# Designing a minibinder against a ribonuclease P protein

The target was the ribonuclease P protein component from an Anaerolineae bacterium.

Target sequence: MRRDWRLRRRADFQRLRLNGRTVRLPTLVLSLIGNGSEQNRYGVIVSKQIGGAVVRNRVRRRLREVLRMLHPYLKTGFDMALIARVGIVERPYAELQRTVIELTRRAGLLQESML

Starting binder: SEELLERAREIFGSFSEEDQRLLLEAYHEGRQMGTPEDQVLDEINDLEEEDPSFDEAAGEISESEELLEAFMEVLRERFRELYGEEAEEEEEEQ

Structure prediction before any mutation:
Amino acid sequence: MRRDWRLRRRADFQRLRLNGRTVRLPTLVLSLIGNGSEQNRYGVIVSKQIGGAVVRNRVRRRLREVLRMLHPYLKTGFDMALIARVGIVERPYAELQRTVIELTRRAGLLQESML
Amino acid sequence: SEELLERAREIFGSFSEEDQRLLLEAYHEGRQMGTPEDQVLDEINDLEEEDPSFDEAAGEISESEELLEAFMEVLRERFRELYGEEAEEEEEEQ
């Protein structure tokens, strides 16, 4: 994932948590808020309950790869974060991909060409 | 172990001075957030994506808790060498 697509600052994550809209599935939550720019920014949140730092990093890398692949098909102008839940670690990549697509579809983030 | 620390120092030294600064900044920010390993690993992932010649070294750190721990110690030591007086004062104020 490109560096300039990354949501990084604590204040930005807090703004999502306090003011963002959420869409939920059993193992993955999407939070989103408009950011007033033409650039989407993406964050991935993985709690320490999911595993050690190596396991958490693997989950972040896999979800970021899904977001990177979806990036050209998403509407622009949003800060968003995927929040991973415990059951996500063992999931095949194709299932992660389908789950993120469904979350972004429910959030109204998919461009019309993807519907 | 000493072997892991030697490998971690080798990997850190293989980054350019600018990339070393980015890693140290990620370390510091991660300490502030309570997630230093996560922020450092995020920076390693970014550096690997920008320069694929680091794929092997980044993979080693990303797949080994022990090597990651050694790498974190290298960053802690290097951070104290560069910023130590002020960093120590902030942590010890009471």

All structures and outcomes here are model predictions, and none has been tested by experiment.

## Helix 3 and the target's arginines

Round 1 tried N45D in binder helix 3, where the asparagine hydrogen-bonded to target N57 and R61 and lay against R61. Predicted affinity was maintained, so the starting design remained the incumbent, the best design so far. Aspartate lost only the hydrogen bond to R61, and its charge brought no evident benefit.

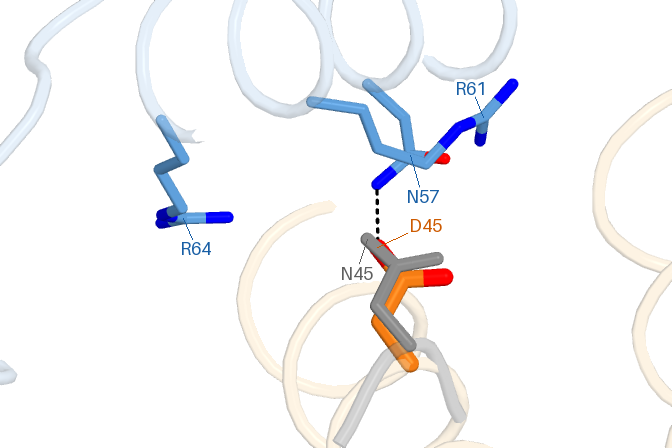
N45D beside target N57, R61 and R64, with the old side chain gray, the new one orange and target residues blue. Throughout, dashed lines are the polar contacts of just the one model drawn; the discussion ignores those that don't recur across predictions.

Round 2 made M33A/D42M. M33, in helix 2, grazed target R10, while D42 rested on target R6 and formed salt bridges with R6, R60 and R64. Predicted binding was impaired. A33 still grazed R10, but M42 merely packed against R60. Losing a charge among arginines was the likelier cause, although neither mutation was tried alone.

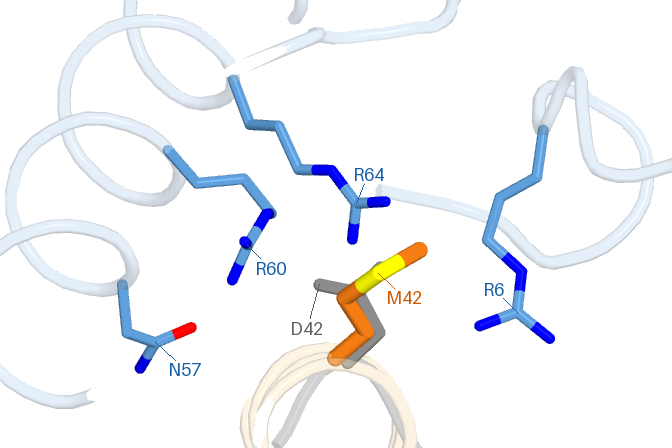
D42M among target R6, N57, R60 and R64.

Round 3 made E48A, replacing a helix 3 glutamate that formed a salt bridge with target R61. Computed binding strength seemed higher, and the variant became the incumbent. A48 made no lasting contact, so the contacts did not explain the gain. Alanine favors helices, which may have outweighed an exposed salt bridge.

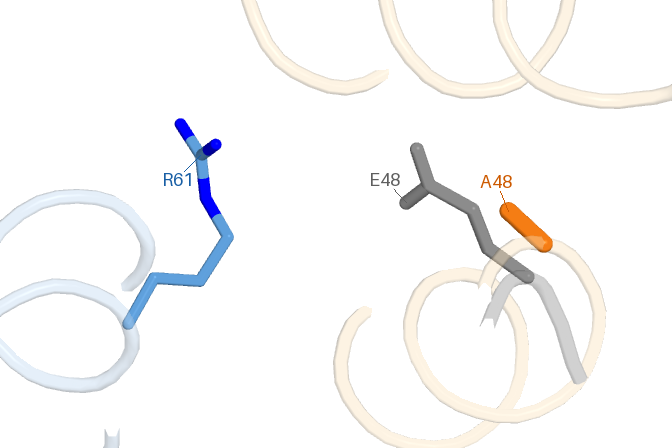
E48A beside target R61.

Round 4 made E43K/L68K. E43 paired with target R3, and L68, in helix 5, brushed target A53. Predicted recognition was far poorer than in the incumbent. The variant could not be placed on the target with confidence, plausibly because the added lysines were repelled by so positive a surface.

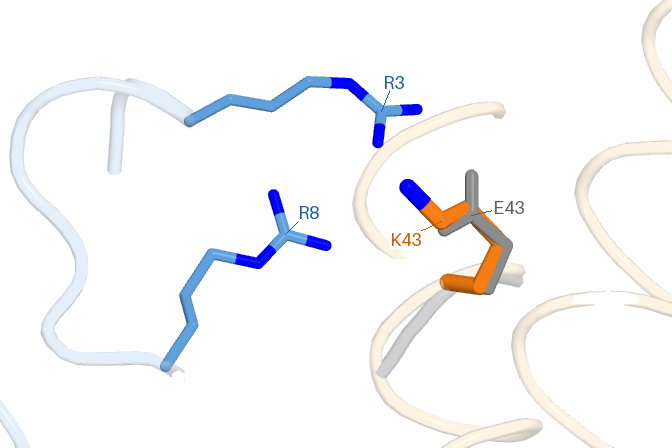
E43K overlaid on the incumbent's pose, near target R3 and R8.

## The edges of helix 3 and the flanking loops

Round 5 made Q32K/Q39F. Q32, in helix 2, lightly touched target R10, and Q39, in helix 3, had no stable partner. Predicted affinity improved, and both mutations were carried forward. K32 lay against R10 and F39 against target F13, while binder E29 and T35 gained packing on target R9 and K48, respectively. The new aromatic pairing was a plausible explanation, but its effect was not isolated.

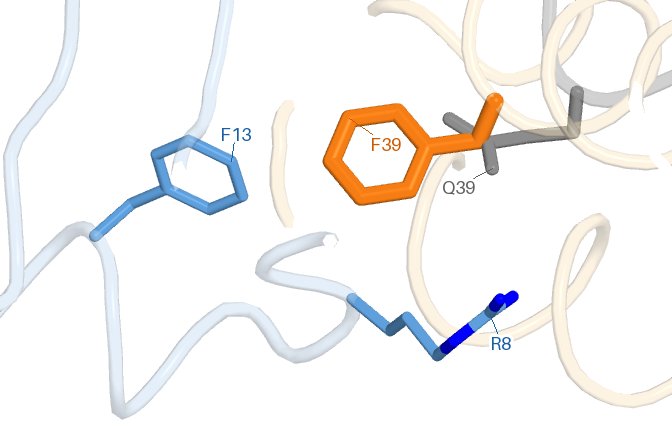
Q39F near target R8 and F13.

Round 6 changed two loop residues with T35Q/S64N. T35 rested on target K48, and S64 skimmed target V54. Predicted binding was preserved, and the incumbent stayed. Q35 hydrogen-bonded to the backbone of target V46 and N64 still skimmed V54, but binder E65 lost its hydrogen bonds to the backbone of target A53 and V54. Gains and losses may have cancelled.

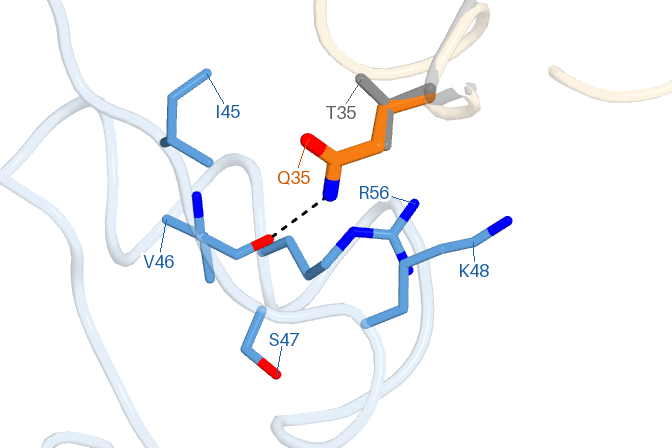
T35Q near target V46, S47 and K48.

Round 7 made S62L in helix 4, where serine made slight contact with target V54 and N57. Modelled binding strength seemed lower than for the incumbent. Leucine touched the same residues just as lightly, so the contacts offered little explanation. A bulky, nonpolar group may have suited this partly polar edge poorly.

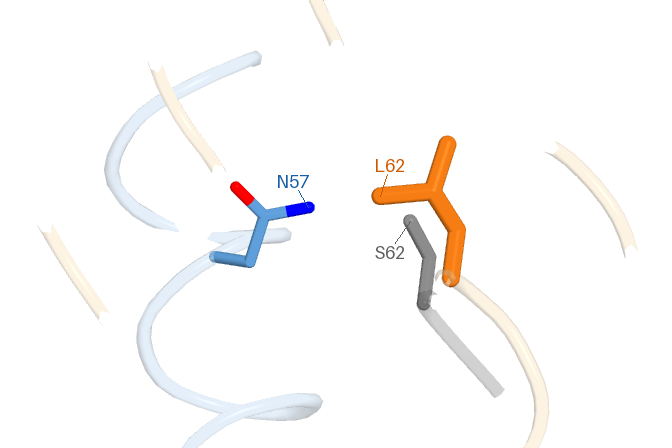
S62L beside target N57.

Round 8 returned to N45D, now in a binder whose N45 hydrogen-bonded to target N57 and packed against R61. Predicted recognition equalled the incumbent's, and the mutation was not kept. D45 traded those contacts for salt bridges with target R61 and R64, apparently an even exchange.

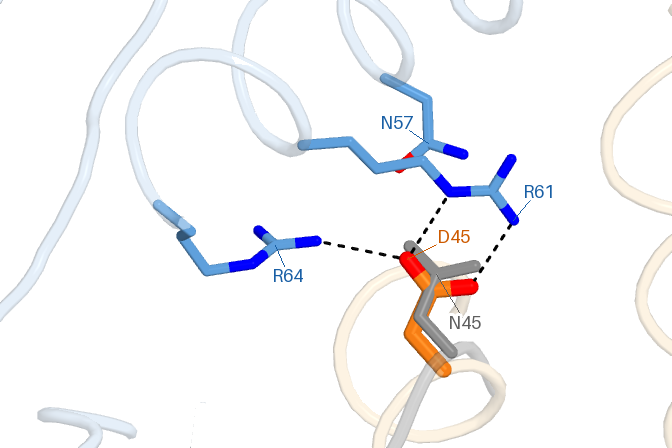
N45D beside target N57, R61 and R64.

Round 9 combined N45D/S64N, replacing the same asparagine and the serine beside target V54. Predicted affinity was maintained, leaving the incumbent in place. D45 again bridged to R61 and R64, and N64 had no regular contact. Binder S62 gained a hydrogen bond to R61, while binder E43 and D46 lost salt bridges to target R8. The charge pairs seemed to rearrange without net benefit.

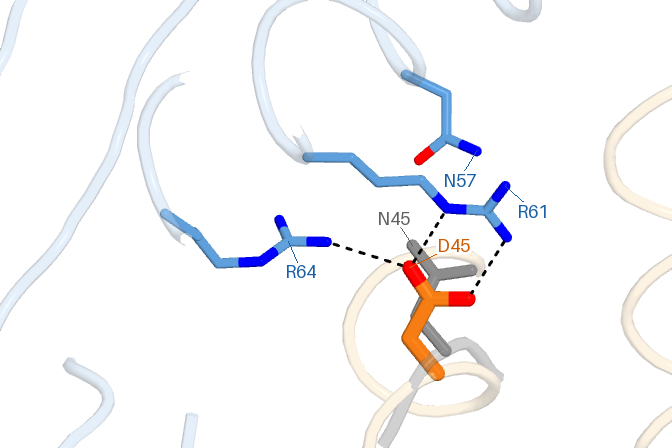
N45D, from the N45D/S64N variant, near target N57, R61 and R64.

## Helix 2 and the outer helices

Round 10 made L22Y/M33D in helix 2. L22 lay against target R3, and M33 by now packed against target R10 and F13. Predicted binding was severely impaired. Y22 lost contact, D33 only grazed R10, and binder E29 and K32 lost their hold on target R9 and R10. Aspartate was probably a poor partner for the F13 ring, though the tyrosine may have shared the blame.

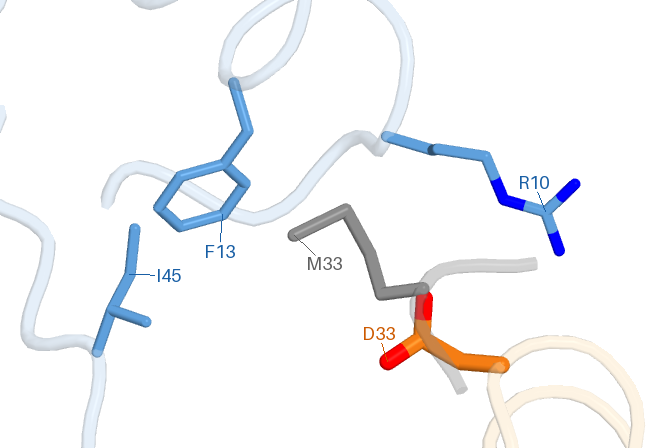
M33D near target R10, F13 and I45.

Round 11 tried T35Q alone, at the threonine resting on target K48. Computed binding strength seemed level with the incumbent, which was retained. Q35 kept that packing and hydrogen-bonded to the backbone of target V46. An extra bond may gain little when polar groups must shed water to form it.

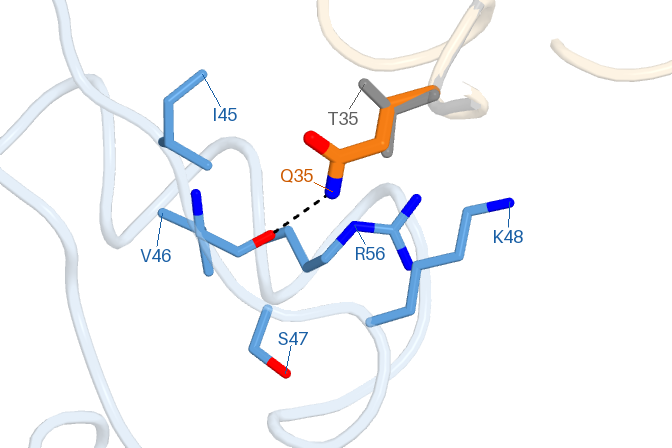
T35Q near target V46, S47 and K48.

Round 12 made H28Y/S62L. H28, in helix 2, had no persistent contact, and S62 brushed target V54 and N57. Predicted recognition was poorer than in the incumbent. Y28 found no partner, and L62 extended its faint contacts to target R61. Since S62L had also fared worse alone, the leucine was the likelier cause.

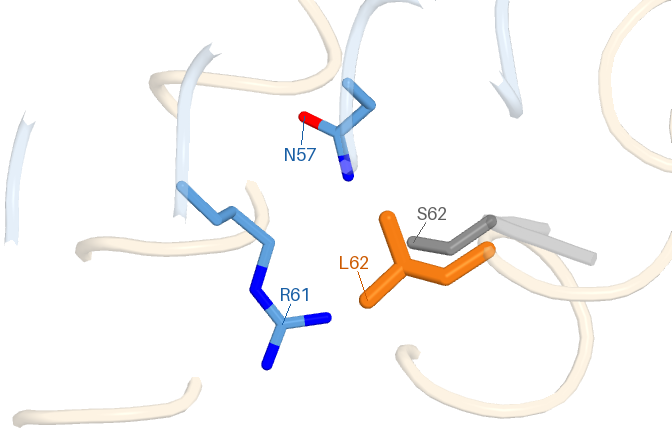
S62L near target N57 and R61.

Round 13 made D55A/L68V. D55, in helix 4, had no regular contact, and L68 skimmed target A53. Predicted affinity improved, making this the incumbent. Both positions stayed as peripheral as before, but binder S62 gained a hydrogen bond to target N57 and T35 left target K48. The benefit may have come indirectly, from how the helices settled, and could not be assigned to either mutation.

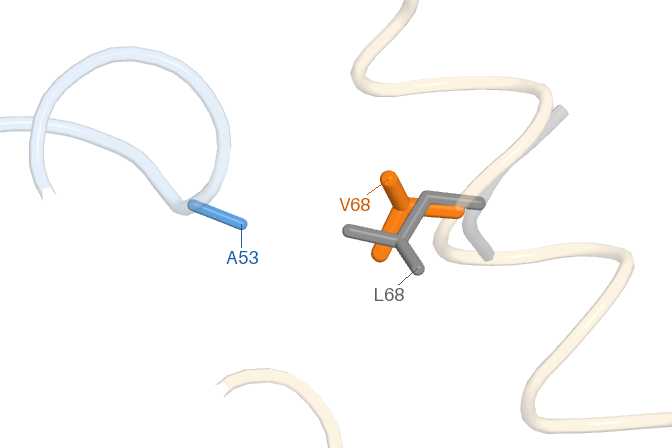
L68V beside target A53.

## The central helix and its surroundings

Round 14 made D38Y/E50D in helix 3. D38 formed salt bridges with target R56 and R60, and also met R60 through packing and a backbone hydrogen bond. E50 only brushed target R3. Predicted binding was greatly impaired. No reliable pose emerged, probably because a bulky, neutral tyrosine could not replace the aspartate between arginines, although E50D was not tested separately.

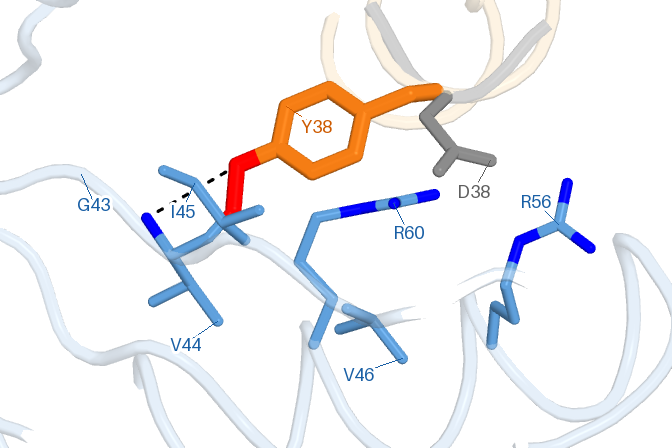
D38Y near target V44, I45, V46, R56 and R60.

Round 15 made E25D/M33W in helix 2. E25 formed a salt bridge with target R9, and M33 rested on target R10 and F13. Modelled binding strength seemed lower than for the incumbent. W33 kept that packing, but D25 lost R9, and binder L22 and E29 lost contacts too. Aspartate may have been too short, or tryptophan large enough to displace the helix.

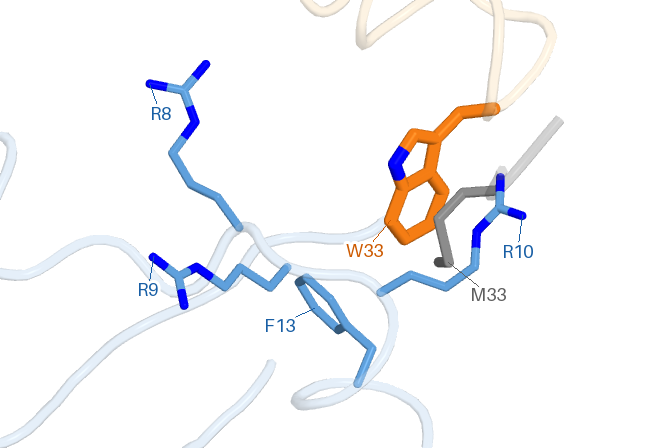
M33W near target R8, R9, R10 and F13.

Round 16 made L41K/V68E. L41, in helix 3, packed against target N57, and V68 grazed target A53. Predicted recognition was far poorer than in the incumbent. The binder adopted a different pose, with K41 brushing target R8 and E68 making no lasting contact. Charging these two nonpolar positions may have disrupted the interface or the binder's own packing.

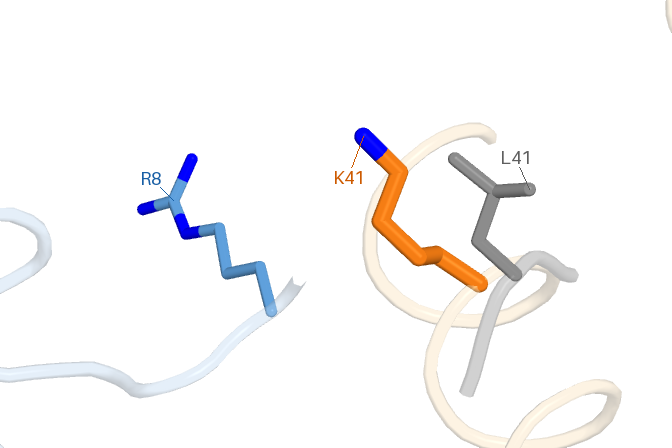
L41K near target R8, with the two designs superimposed.

Round 17 made K32G/E63R. K32 lay against target R10, and E63, in helix 4, skimmed target V54. Predicted affinity was maintained, and neither mutation was adopted. G32 only grazed R10, R63 still skimmed V54, and binder T35 regained target K48. The lysine's packing therefore seemed dispensable, unless other changes compensated.

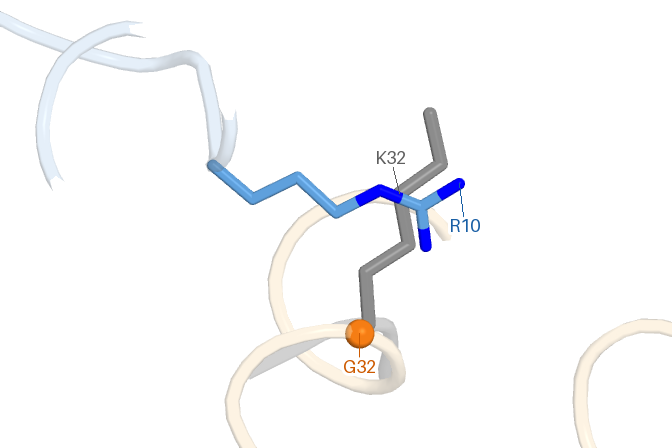
K32G beside target R10.

Round 18 made L22F/Q94K. L22 rested on target R3, and the C-terminal Q94 had no stable contact. Predicted binding was preserved, so the incumbent stood. F22 packed against R3 as leucine had, and K94 found no partner, suggesting that both positions had some latitude.

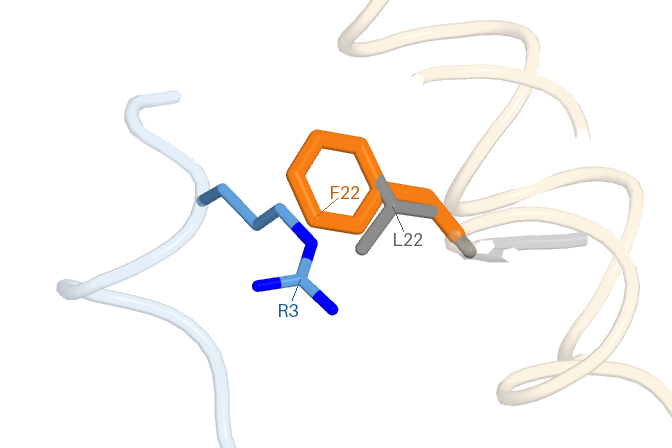
L22F beside target R3.

## What the target wants

The best design came from round 13 and carried Q32K/Q39F/E48A/D55A/L68V. It had a confidently modelled interface and was predicted to bind far better than the starting design.

Final binder: SEELLERAREIFGSFSEEDQRLLLEAYHEGRKMGTPEDFVLDEINDLAEEDPSFAEAAGEISESEELVEAFMEVLRERFRELYGEEAEEEEEEQ

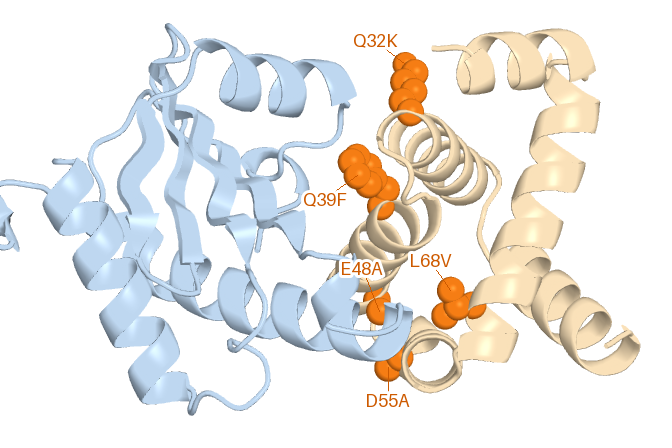
The final complex, with the target pale blue, the binder pale orange and side chains that differ from the start as orange spheres.

The predictions favored an acidic face on binder helix 3: D38 against target R56 and R60, D42 against R60 and R64, and E43 against R3 and R6, supported by E37 and D46. They also favored nonpolar packing, with binder M33 and F39 on target F13 and L41 against target N57. At the edges, binder E25 and E29 held target R9 and R10, while E65 met the backbone of target A53 and V54.

Binder position 62 preferred small, polar serine to leucine, and position 48 preferred alanine to glutamate. Position 45 accepted asparagine or aspartate, 35 threonine or glutamine, and 22 leucine or phenylalanine.

The predictions argued against removing the acids at binder positions 38, 42 and 43, putting charge at 33, 41 or 68, and straying from methionine at 33, although all that evidence came from paired mutations. Extra salt bridges and hydrogen bonds did not by themselves ensure better predicted binding.